Substitutions in a nanobody against the glucose-specific IIA component

The target is the PTS system glucose-specific IIA component from Bacillales: MLKKLFGKAKKEPVQMPAADGKDILTAYANGEVVSLSEVPDPTFSEKMMGDGIAIKPDEGAIYAPVHAEVIQMSDSMKHAVGLKTVNGVEILIHIGLETVAMKGEGFKQLVKEGENVAKGEKLIEFDLDLVNEKAESTITPLVITNADDSVSSMEKHEGQQGVSGETVILEITAK

The starting nanobody, numbered sequentially along its chain, is: EVQLVESGGGVVQPGGSLRLSCVASRIDLPLTFVAWYRQTPGNQRDWLATIDLSGYARYADSVKGRFTVSRDNAKNTVYLQMNSLRPEDTALYYCRDFVAEYWGQGTLVTVSS

The predicted pose of the binder on its target:
Amino acid sequence: MLKKLFGKAKKEPVQMPAADGKDILTAYANGEVVSLSEVPDPTFSEKMMGDGIAIKPDEGAIYAPVHAEVIQMSDSMKHAVGLKTVNGVEILIHIGLETVAMKGEGFKQLVKEGENVAKGEKLIEFDLDLVNEKAESTITPLVITNADDSVSSMEKHEGQQGVSGETVILEITAK
Amino acid sequence: EVQLVESGGGVVQPGGSLRLSCVASRIDLPLTFVAWYRQTPGNQRDWLATIDLSGYARYADSVKGRFTVSRDNAKNTVYLQMNSLRPEDTALYYCRDFVAEYWGQGTLVTVSS
Repeated sequence: MLKKLFGKAKKEPVQMPAADGKDILTAYANGEVVSLSEVPDPTFSEKMMGDGIAIKPDEGAIYAPVHAEVIQMSDSMKHAVGLKTVNGVEILIHIGLETVAMKGEGFKQLVKEGENVAKGEKLIEFDLDLVNEKAESTITPLVITNADDSVSSMEKHEGQQGVSGETVILEITAK
Repeated sequence: EVQLVESGGGVVQPGGSLRLSCVASRIDLPLTFVAWYRQTPGNQRDWLATIDLSGYARYADSVKGRFTVSRDNAKNTVYLQMNSLRPEDTALYYCRDFVAEYWGQGTLVTVSS
């Protein structure tokens, strides 16, 4: 029986890309990539939080769609994560709908505010069955919250199965 | 139980101004994304504006140029500055954040013609 040194993980430093005005986002969850307009919540489908895309997840994990800084991750909002790219594009990923009512049950944050994350890095684990039981929906929107100020164009790749860290879902040209 | 508390409503003449405030009912919960809505009797709530963590704001066309949303992180407060008020701005005004579980009572704005 092997005594491990205690569960501190020394995370290797994330090397951030050059700010070249292009953010290519991969699927942030495994699942069907759909239009934001299909989200059954006007807060998202009517772009009140910004333009974006959605995924119907088939596994309980969220991955970084792009190299970014974690700008929002709090104990009161374990069902969401905010990211900022080197180009200044601000991203919000919101796991499920009405998941604030779960009060963090079934969610595990794997990164902290202020950390740099690499594309494809796991950010949050969640109990997909519990979300499906207790929340309004498991559909998980991604929105660009500062698109009016940061984005000159956005190309969406909807209607496909997303593989996290691999499938390109958004191509953003920053201002 | 977490909700946002709106205040600052009142009676104002057309062309007047009001500043609404939005605070969390629990002082240990920092505001994140805050959206303002308004509602008249018998109608759905209309979205007005959203402000993000960095202070970037989006506005509905109906209020763009007249309303300004802002935040004061030191006070954990979000504001809605309403200028050039019109009788059709008469409504109950609400704010929401990701941490809010329920709609609050709102704050009433009355613009008398």

Every structure and outcome described here is a computed prediction, and none has been measured.

What happens with Val99Ile in the nanobody's CDR3 loop, where valine only grazes the target's Ser76, Met77 and Val100? Predicted binding is stronger, and this design becomes the parent, the best so far, on which the next trial builds. Ile99 rests against Met77, probably helped by its extra carbon. The binder's neighbouring Phe98 also changes partners, gaining the target's Thr43 and leaving Met77, Leu92 and His94.

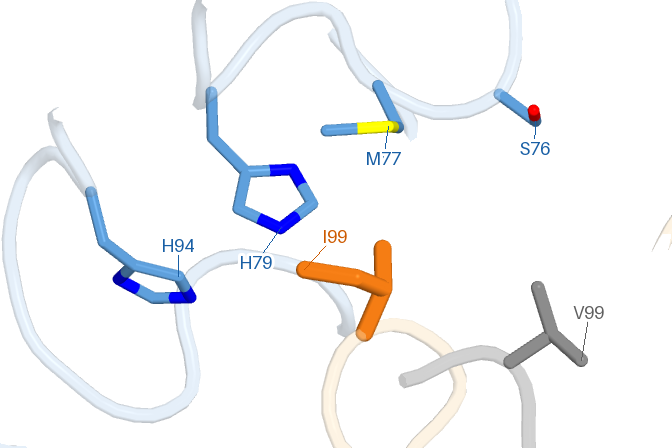
Val99Ile, with the old binder laid onto the new pose, shows the old side chain in gray, the new one in orange and the target's Ser76, Met77, His79 and His94 in blue. Each close-up shows one of several predicted models, with close polar atoms joined by dashes; the text follows the consensus of the predictions, so the two can differ.

How does Ala100Leu fare next door, replacing an alanine that just brushes the target's Val100? Predicted affinity rises sharply, and the substitution is kept. Leu100 lies against Ser76 in a target loop, which suggests that the longer side chain covers surface that a methyl group cannot reach.

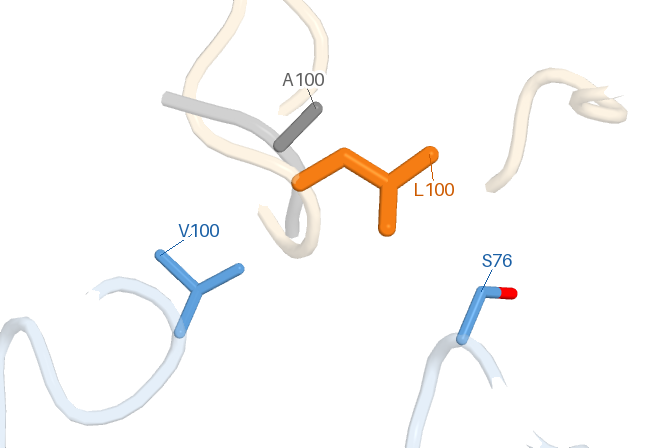
Ala100Leu is shown with the target's Ser76 and Val100.

What does Thr32Trp do in CDR1, where threonine sits against the target's Met77? It is predicted to weaken binding, so the parent stays. Trp32 touches Gln72 as well as Met77, but the binder's Leu100 leaves the target's Ser76. The bulky ring may shift the nanobody enough to cost it packing elsewhere.

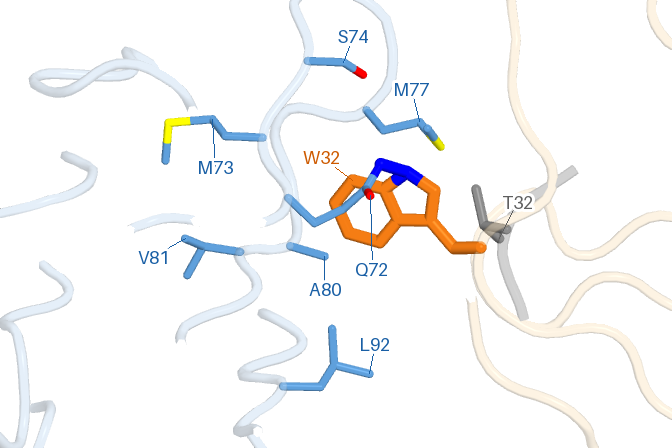
Thr32Trp appears among target residues including Gln72, Met77 and Leu92.

The binder's Ile99 contacts the target's Met77 and, in the current parent, makes a backbone hydrogen bond to His79, so what follows from Ile99Leu? Predicted binding is about the same, and isoleucine stays. Leu99 keeps both interactions and reaches the target's Leu92, while the binder's Phe33 loses the target's Gln72. The gain and loss may offset each other, and either isomer seems to fit.

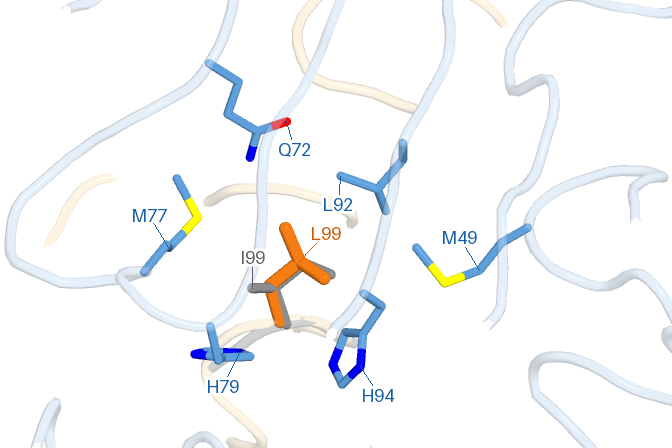
Ile99Leu is drawn with the target's Met49, Gln72, Met77, His79, Leu92 and His94.

What comes of Phe98Tyr, which adds a hydroxyl to the CDR3 ring lying against the target's Thr43, Met48 and Met49? The variant is less likely to bind, by the model, and is set aside. Tyr98 holds on to Thr43 and Met49 but loses Met48. A polar tip plausibly suits this methionine-rich patch less well than a plain hydrocarbon ring.

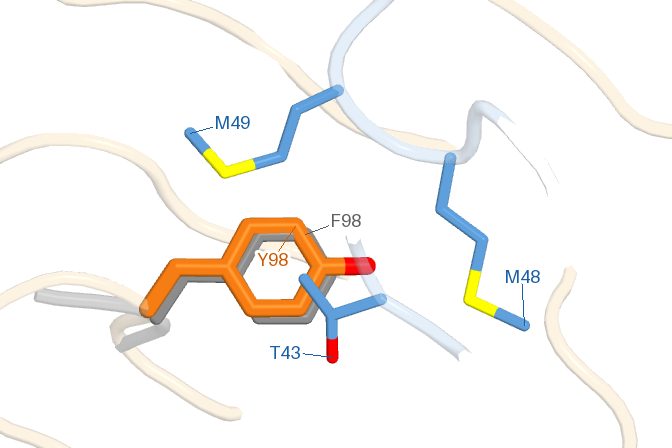
Phe98Tyr is shown beside the target's Thr43, Met48 and Met49.

How does the design respond to Phe33Leu in CDR1, where the ring touches the target's Met49, Gln72, Leu92 and Thr145? Predicted affinity falls steeply, and phenylalanine remains. Leu33 keeps all of those partners except Gln72. Elsewhere the binder's Thr32 picks up the target's Gln72 and its Tyr37 picks up Met48, but its Leu100 comes away from Ser76. The broad, flat ring may help seat the nanobody in a way that a branched side chain does not.

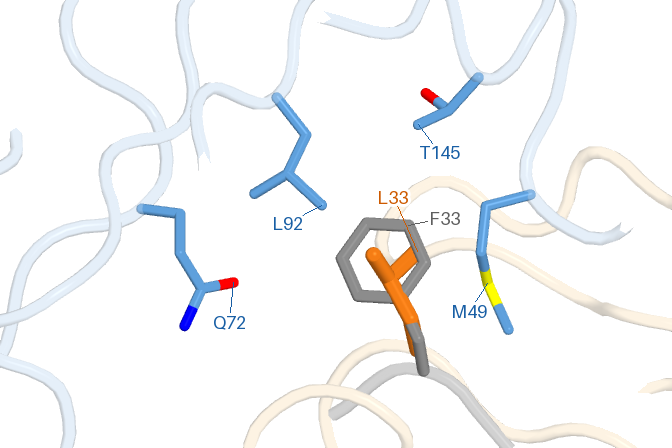
Phe33Leu is seen with the target's Met49, Gln72, Leu92 and Thr145.

With Leu100 now in the binder, what is the effect of Ile99Val, restoring the original residue where isoleucine meets the target's Met77 and bonds to His79? The result is expected to be a much weaker binder and is dropped. Val99 still touches Met77, but the backbone hydrogen bond goes. The binder's Tyr56, Phe98 and Leu100 also lose the target's Glu90, Met48 and Ser76, respectively, so the shorter side chain appears to unsettle the wider interface.

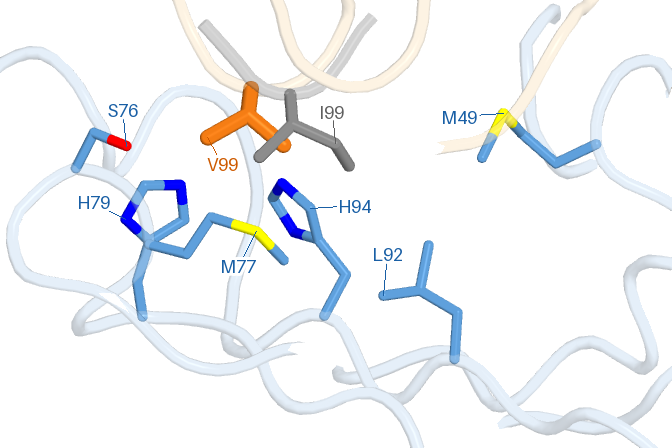
Ile99Val is pictured among target residues including Ser76, Met77 and His79.

What does Asp52Ser do in CDR2, where aspartate touches and hydrogen-bonds to the target's Thr145 while lying near its Glu90? The substitution is predicted to strengthen binding and joins the parent. Ser52 makes only faint contact with Thr145, and the hydrogen bond is gone. The likely benefit is relief of repulsion between two negative side chains, which can be worth more than a hydrogen bond.

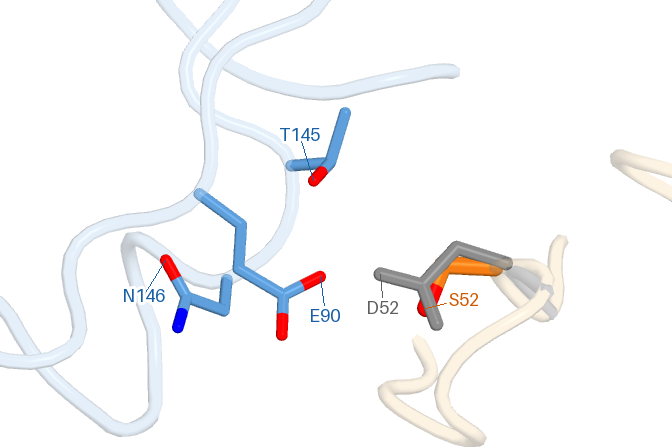
Asp52Ser is shown with the target's Glu90, Thr145 and Asn146.

What about Ala57Gly, at a CDR2 alanine that only skims the target's Asp148 and Asp149? Predicted affinity is essentially unchanged, and the parent keeps alanine. Gly57 has the same marginal contacts, suggesting that the methyl group adds little. The binder's Glu101 also comes near the like-charged Glu98 of the target, with no evident net cost.

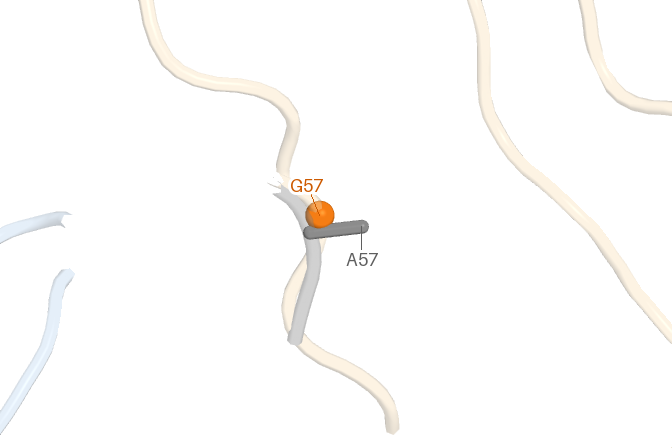
Ala57Gly is shown with no target residue close enough to draw.

How does Phe33Gly turn out, removing the side chain that meets the target's Met49, Gln72, Leu92 and Thr145? Predicted binding is weaker, so the parent stands. Gly33 has no consistent contact with the target. The binder's Ile99 gains the target's Leu92, and its Arg58 slips off Gly50. Leaving the largely hydrophobic patch under the ring uncovered is the probable cost.

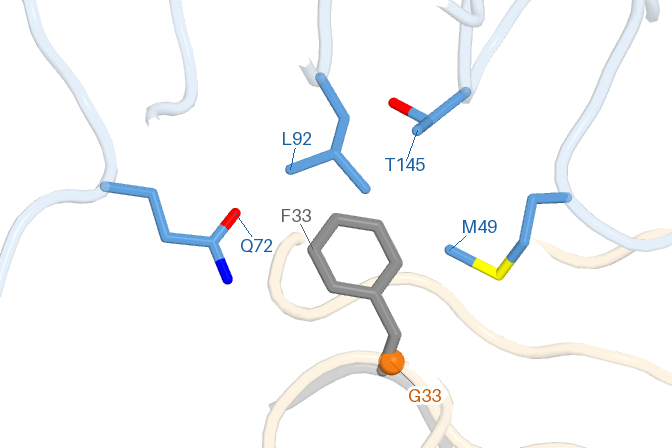
Phe33Gly appears beside the target's Met49, Gln72, Leu92 and Thr145.

What happens when Leu53Glu puts a charge on the CDR2 residue resting against the target's Gln72? By the model, the variant is about as likely to bind as the parent, and leucine is retained. Glu53 rests against Gln72 too, so this contact with a polar side chain does not seem to need a hydrophobic partner.

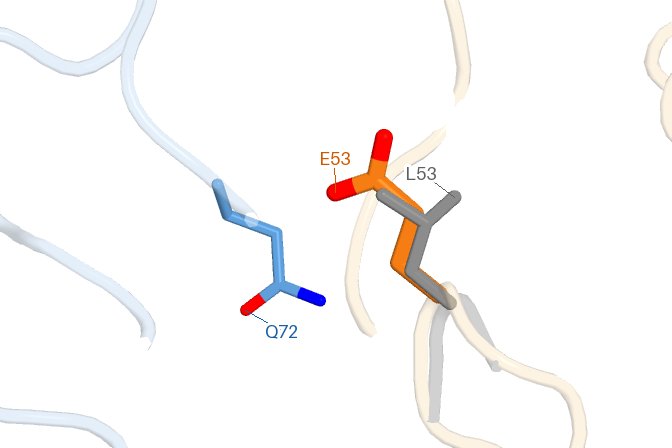
Leu53Glu is drawn next to the target's Gln72.

And Ala57Leu, which enlarges the side chain at the fringe of the target's Asp148 and Asp149? Predicted affinity falls, and the substitution is not kept. Leu57 engages the aspartates no more than alanine does, while the binder's adjacent Arg58 loses its packing against the target's Gly50. The added bulk may disturb the loop, though the contacts give no firm explanation.

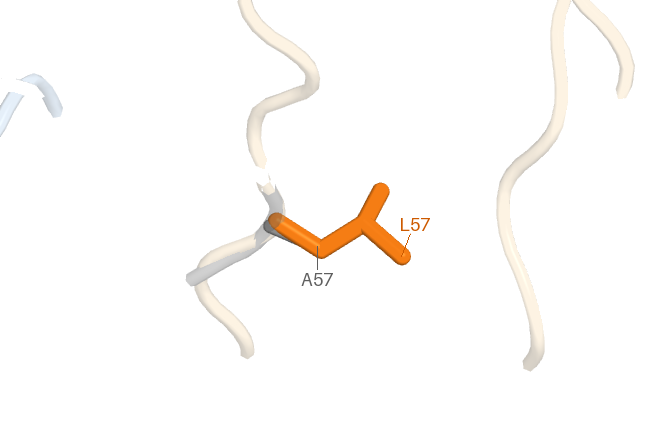
Ala57Leu appears without target residues, as none lies near enough to draw.

What follows from Tyr56Gly in CDR2, where tyrosine lies across the target's Glu90, Asn146 and Asp149? It is predicted to weaken binding greatly, and tyrosine stays. Gly56 loses those partners and has only a glancing contact with Thr145. The ring evidently covers useful surface, even though the residues beneath it are polar.

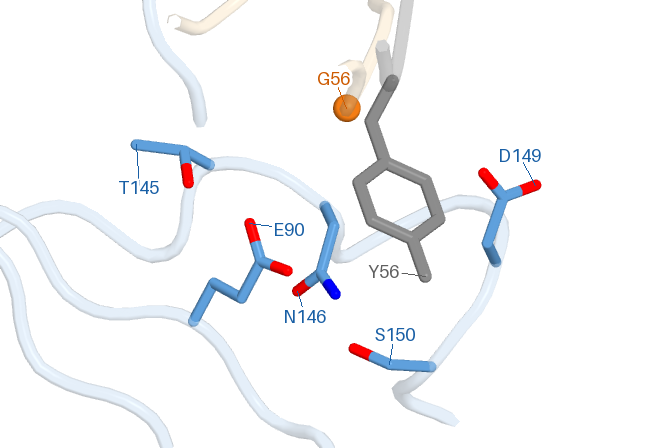
Tyr56Gly is shown with the target's Glu90, Thr145, Asn146, Asp149 and Ser150.

How does Ile99Val fare now that the parent carries Ser52, with isoleucine still against the target's Met77 and bonded to His79? Predicted binding is again weaker, though by less than before, and Ile99 remains. This time Val99 keeps both the Met77 contact and the backbone hydrogen bond, so lost partners do not explain the result. Valine may simply fill the space less fully than isoleucine or leucine.

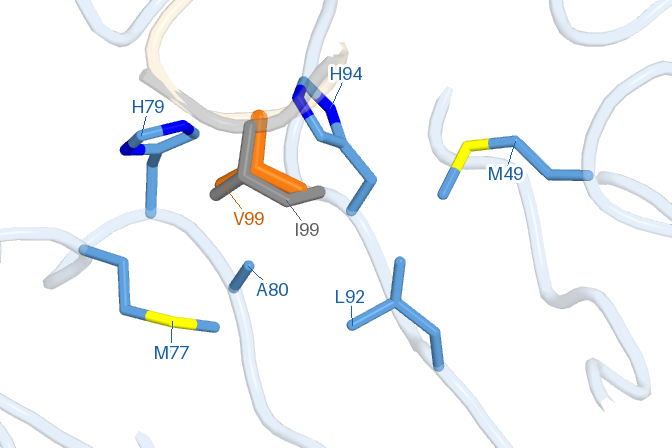
Ile99Val is seen among target residues including Met77, His79 and Leu92.

What does Tyr56Phe do, taking just the hydroxyl from the ring that covers the target's Glu90, Asn146 and Asp149? Predicted affinity holds about level, and the parent is unchanged. Phe56 keeps the same partners, which points to the ring as the useful part of tyrosine. The binder's Arg58 loses the target's Gly50 here too, so that loss alone is unlikely to explain the Ala57Leu result.

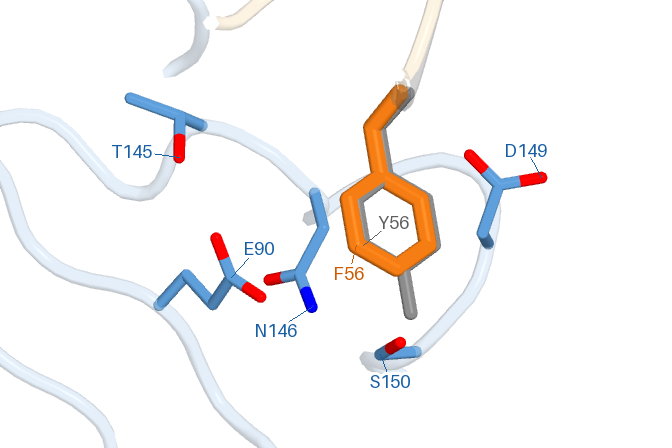
Tyr56Phe is drawn beside the target's Glu90, Thr145, Asn146, Asp149 and Ser150.

What comes of Phe33Gln, placing an amide where the ring contacts the target's Met49, Gln72, Leu92 and Thr145? The variant is expected to be a weaker binder and is not carried forward. Gln33 keeps Met49 and Thr145 but misses Gln72 and Leu92, while the binder's Tyr37 and Thr50 gain packing against the target's Met48 and Met49, respectively. Incomplete coverage of this patch fits all three replacements of Phe33, although it does not explain why leucine fares worst.

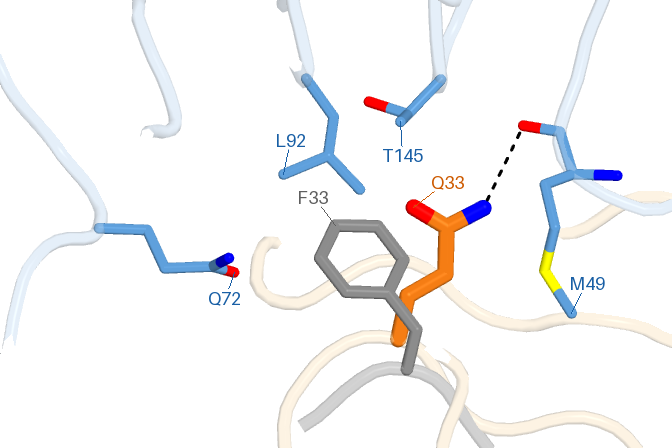
Phe33Gln is pictured with the target's Met49, Gln72, Leu92 and Thr145.

How does Tyr56Val compare, with a short branched side chain replacing the ring on the target's Glu90, Asn146 and Asp149? By the model, this design is less likely to bind, and the parent stays. Val56 reaches only Asn146. Taken with the glycine and phenylalanine variants, this suggests that the position needs the reach and breadth of a ring more than hydrophobicity alone.

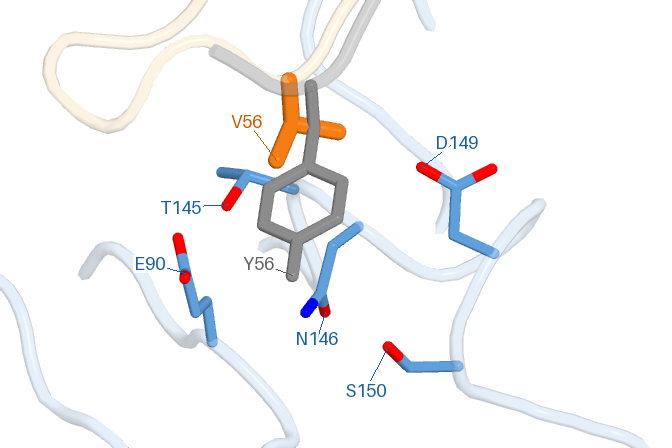
Tyr56Val appears with the target's Glu90, Thr145, Asn146, Asp149 and Ser150.

The best design overall carries Asp52Ser, Val99Ile and Ala100Leu. Its predicted binding is far stronger than that of the starting nanobody, and its interface is modelled with confidence.

Its sequence is: EVQLVESGGGVVQPGGSLRLSCVASRIDLPLTFVAWYRQTPGNQRDWLATISLSGYARYADSVKGRFTVSRDNAKNTVYLQMNSLRPEDTALYYCRDFILEYWGQGTLVTVSS

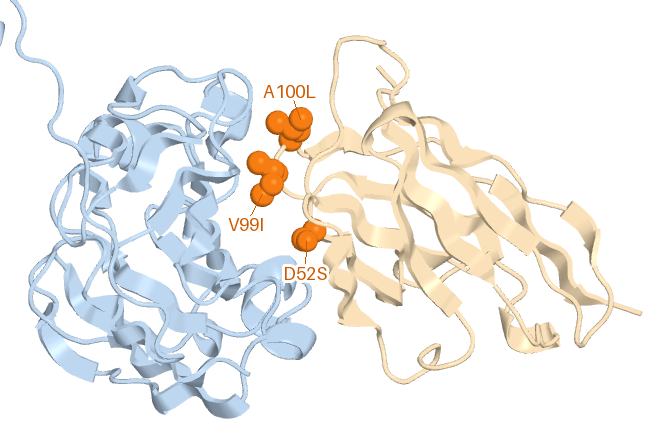
The whole final complex is shown with the target in pale blue, the binder in pale orange and the side chains that differ from the start as orange spheres.

What, then, does this target want from a binder? The predictions favor aromatic rings at binder positions 33, 56 and 98. Phe33 covers the target's Met49, Gln72, Leu92 and Thr145, tyrosine or phenylalanine at 56 spans Glu90, Asn146 and Asp149, and Phe98 meets Thr43, Met48 and Met49. They also favor larger aliphatic side chains in CDR3, with isoleucine or leucine at 99 against the target's Met77 and leucine at 100 against its Ser76. Near the target's Glu90, neutral serine at binder position 52 is preferred to aspartate, while position 53 accepts leucine or glutamate and position 57 accepts alanine or glycine.

Polar contacts complete the modelled interface, although no trial substitutes the residues that make them. The binder's Thr50, Ser54 and Arg96 hydrogen-bond to the target's Met48 backbone, Glu90 and Thr43, respectively, and its Arg58 bonds to the target's Lys47 backbone and forms a salt bridge with Asp148.

The changes to avoid in the binder, according to the predictions, are removing the ring at 33 or 56, adding a hydroxyl at 98, shortening the side chain at 99 or 100, restoring the negative charge at 52, and adding the bulk of tryptophan at 32 or leucine at 57.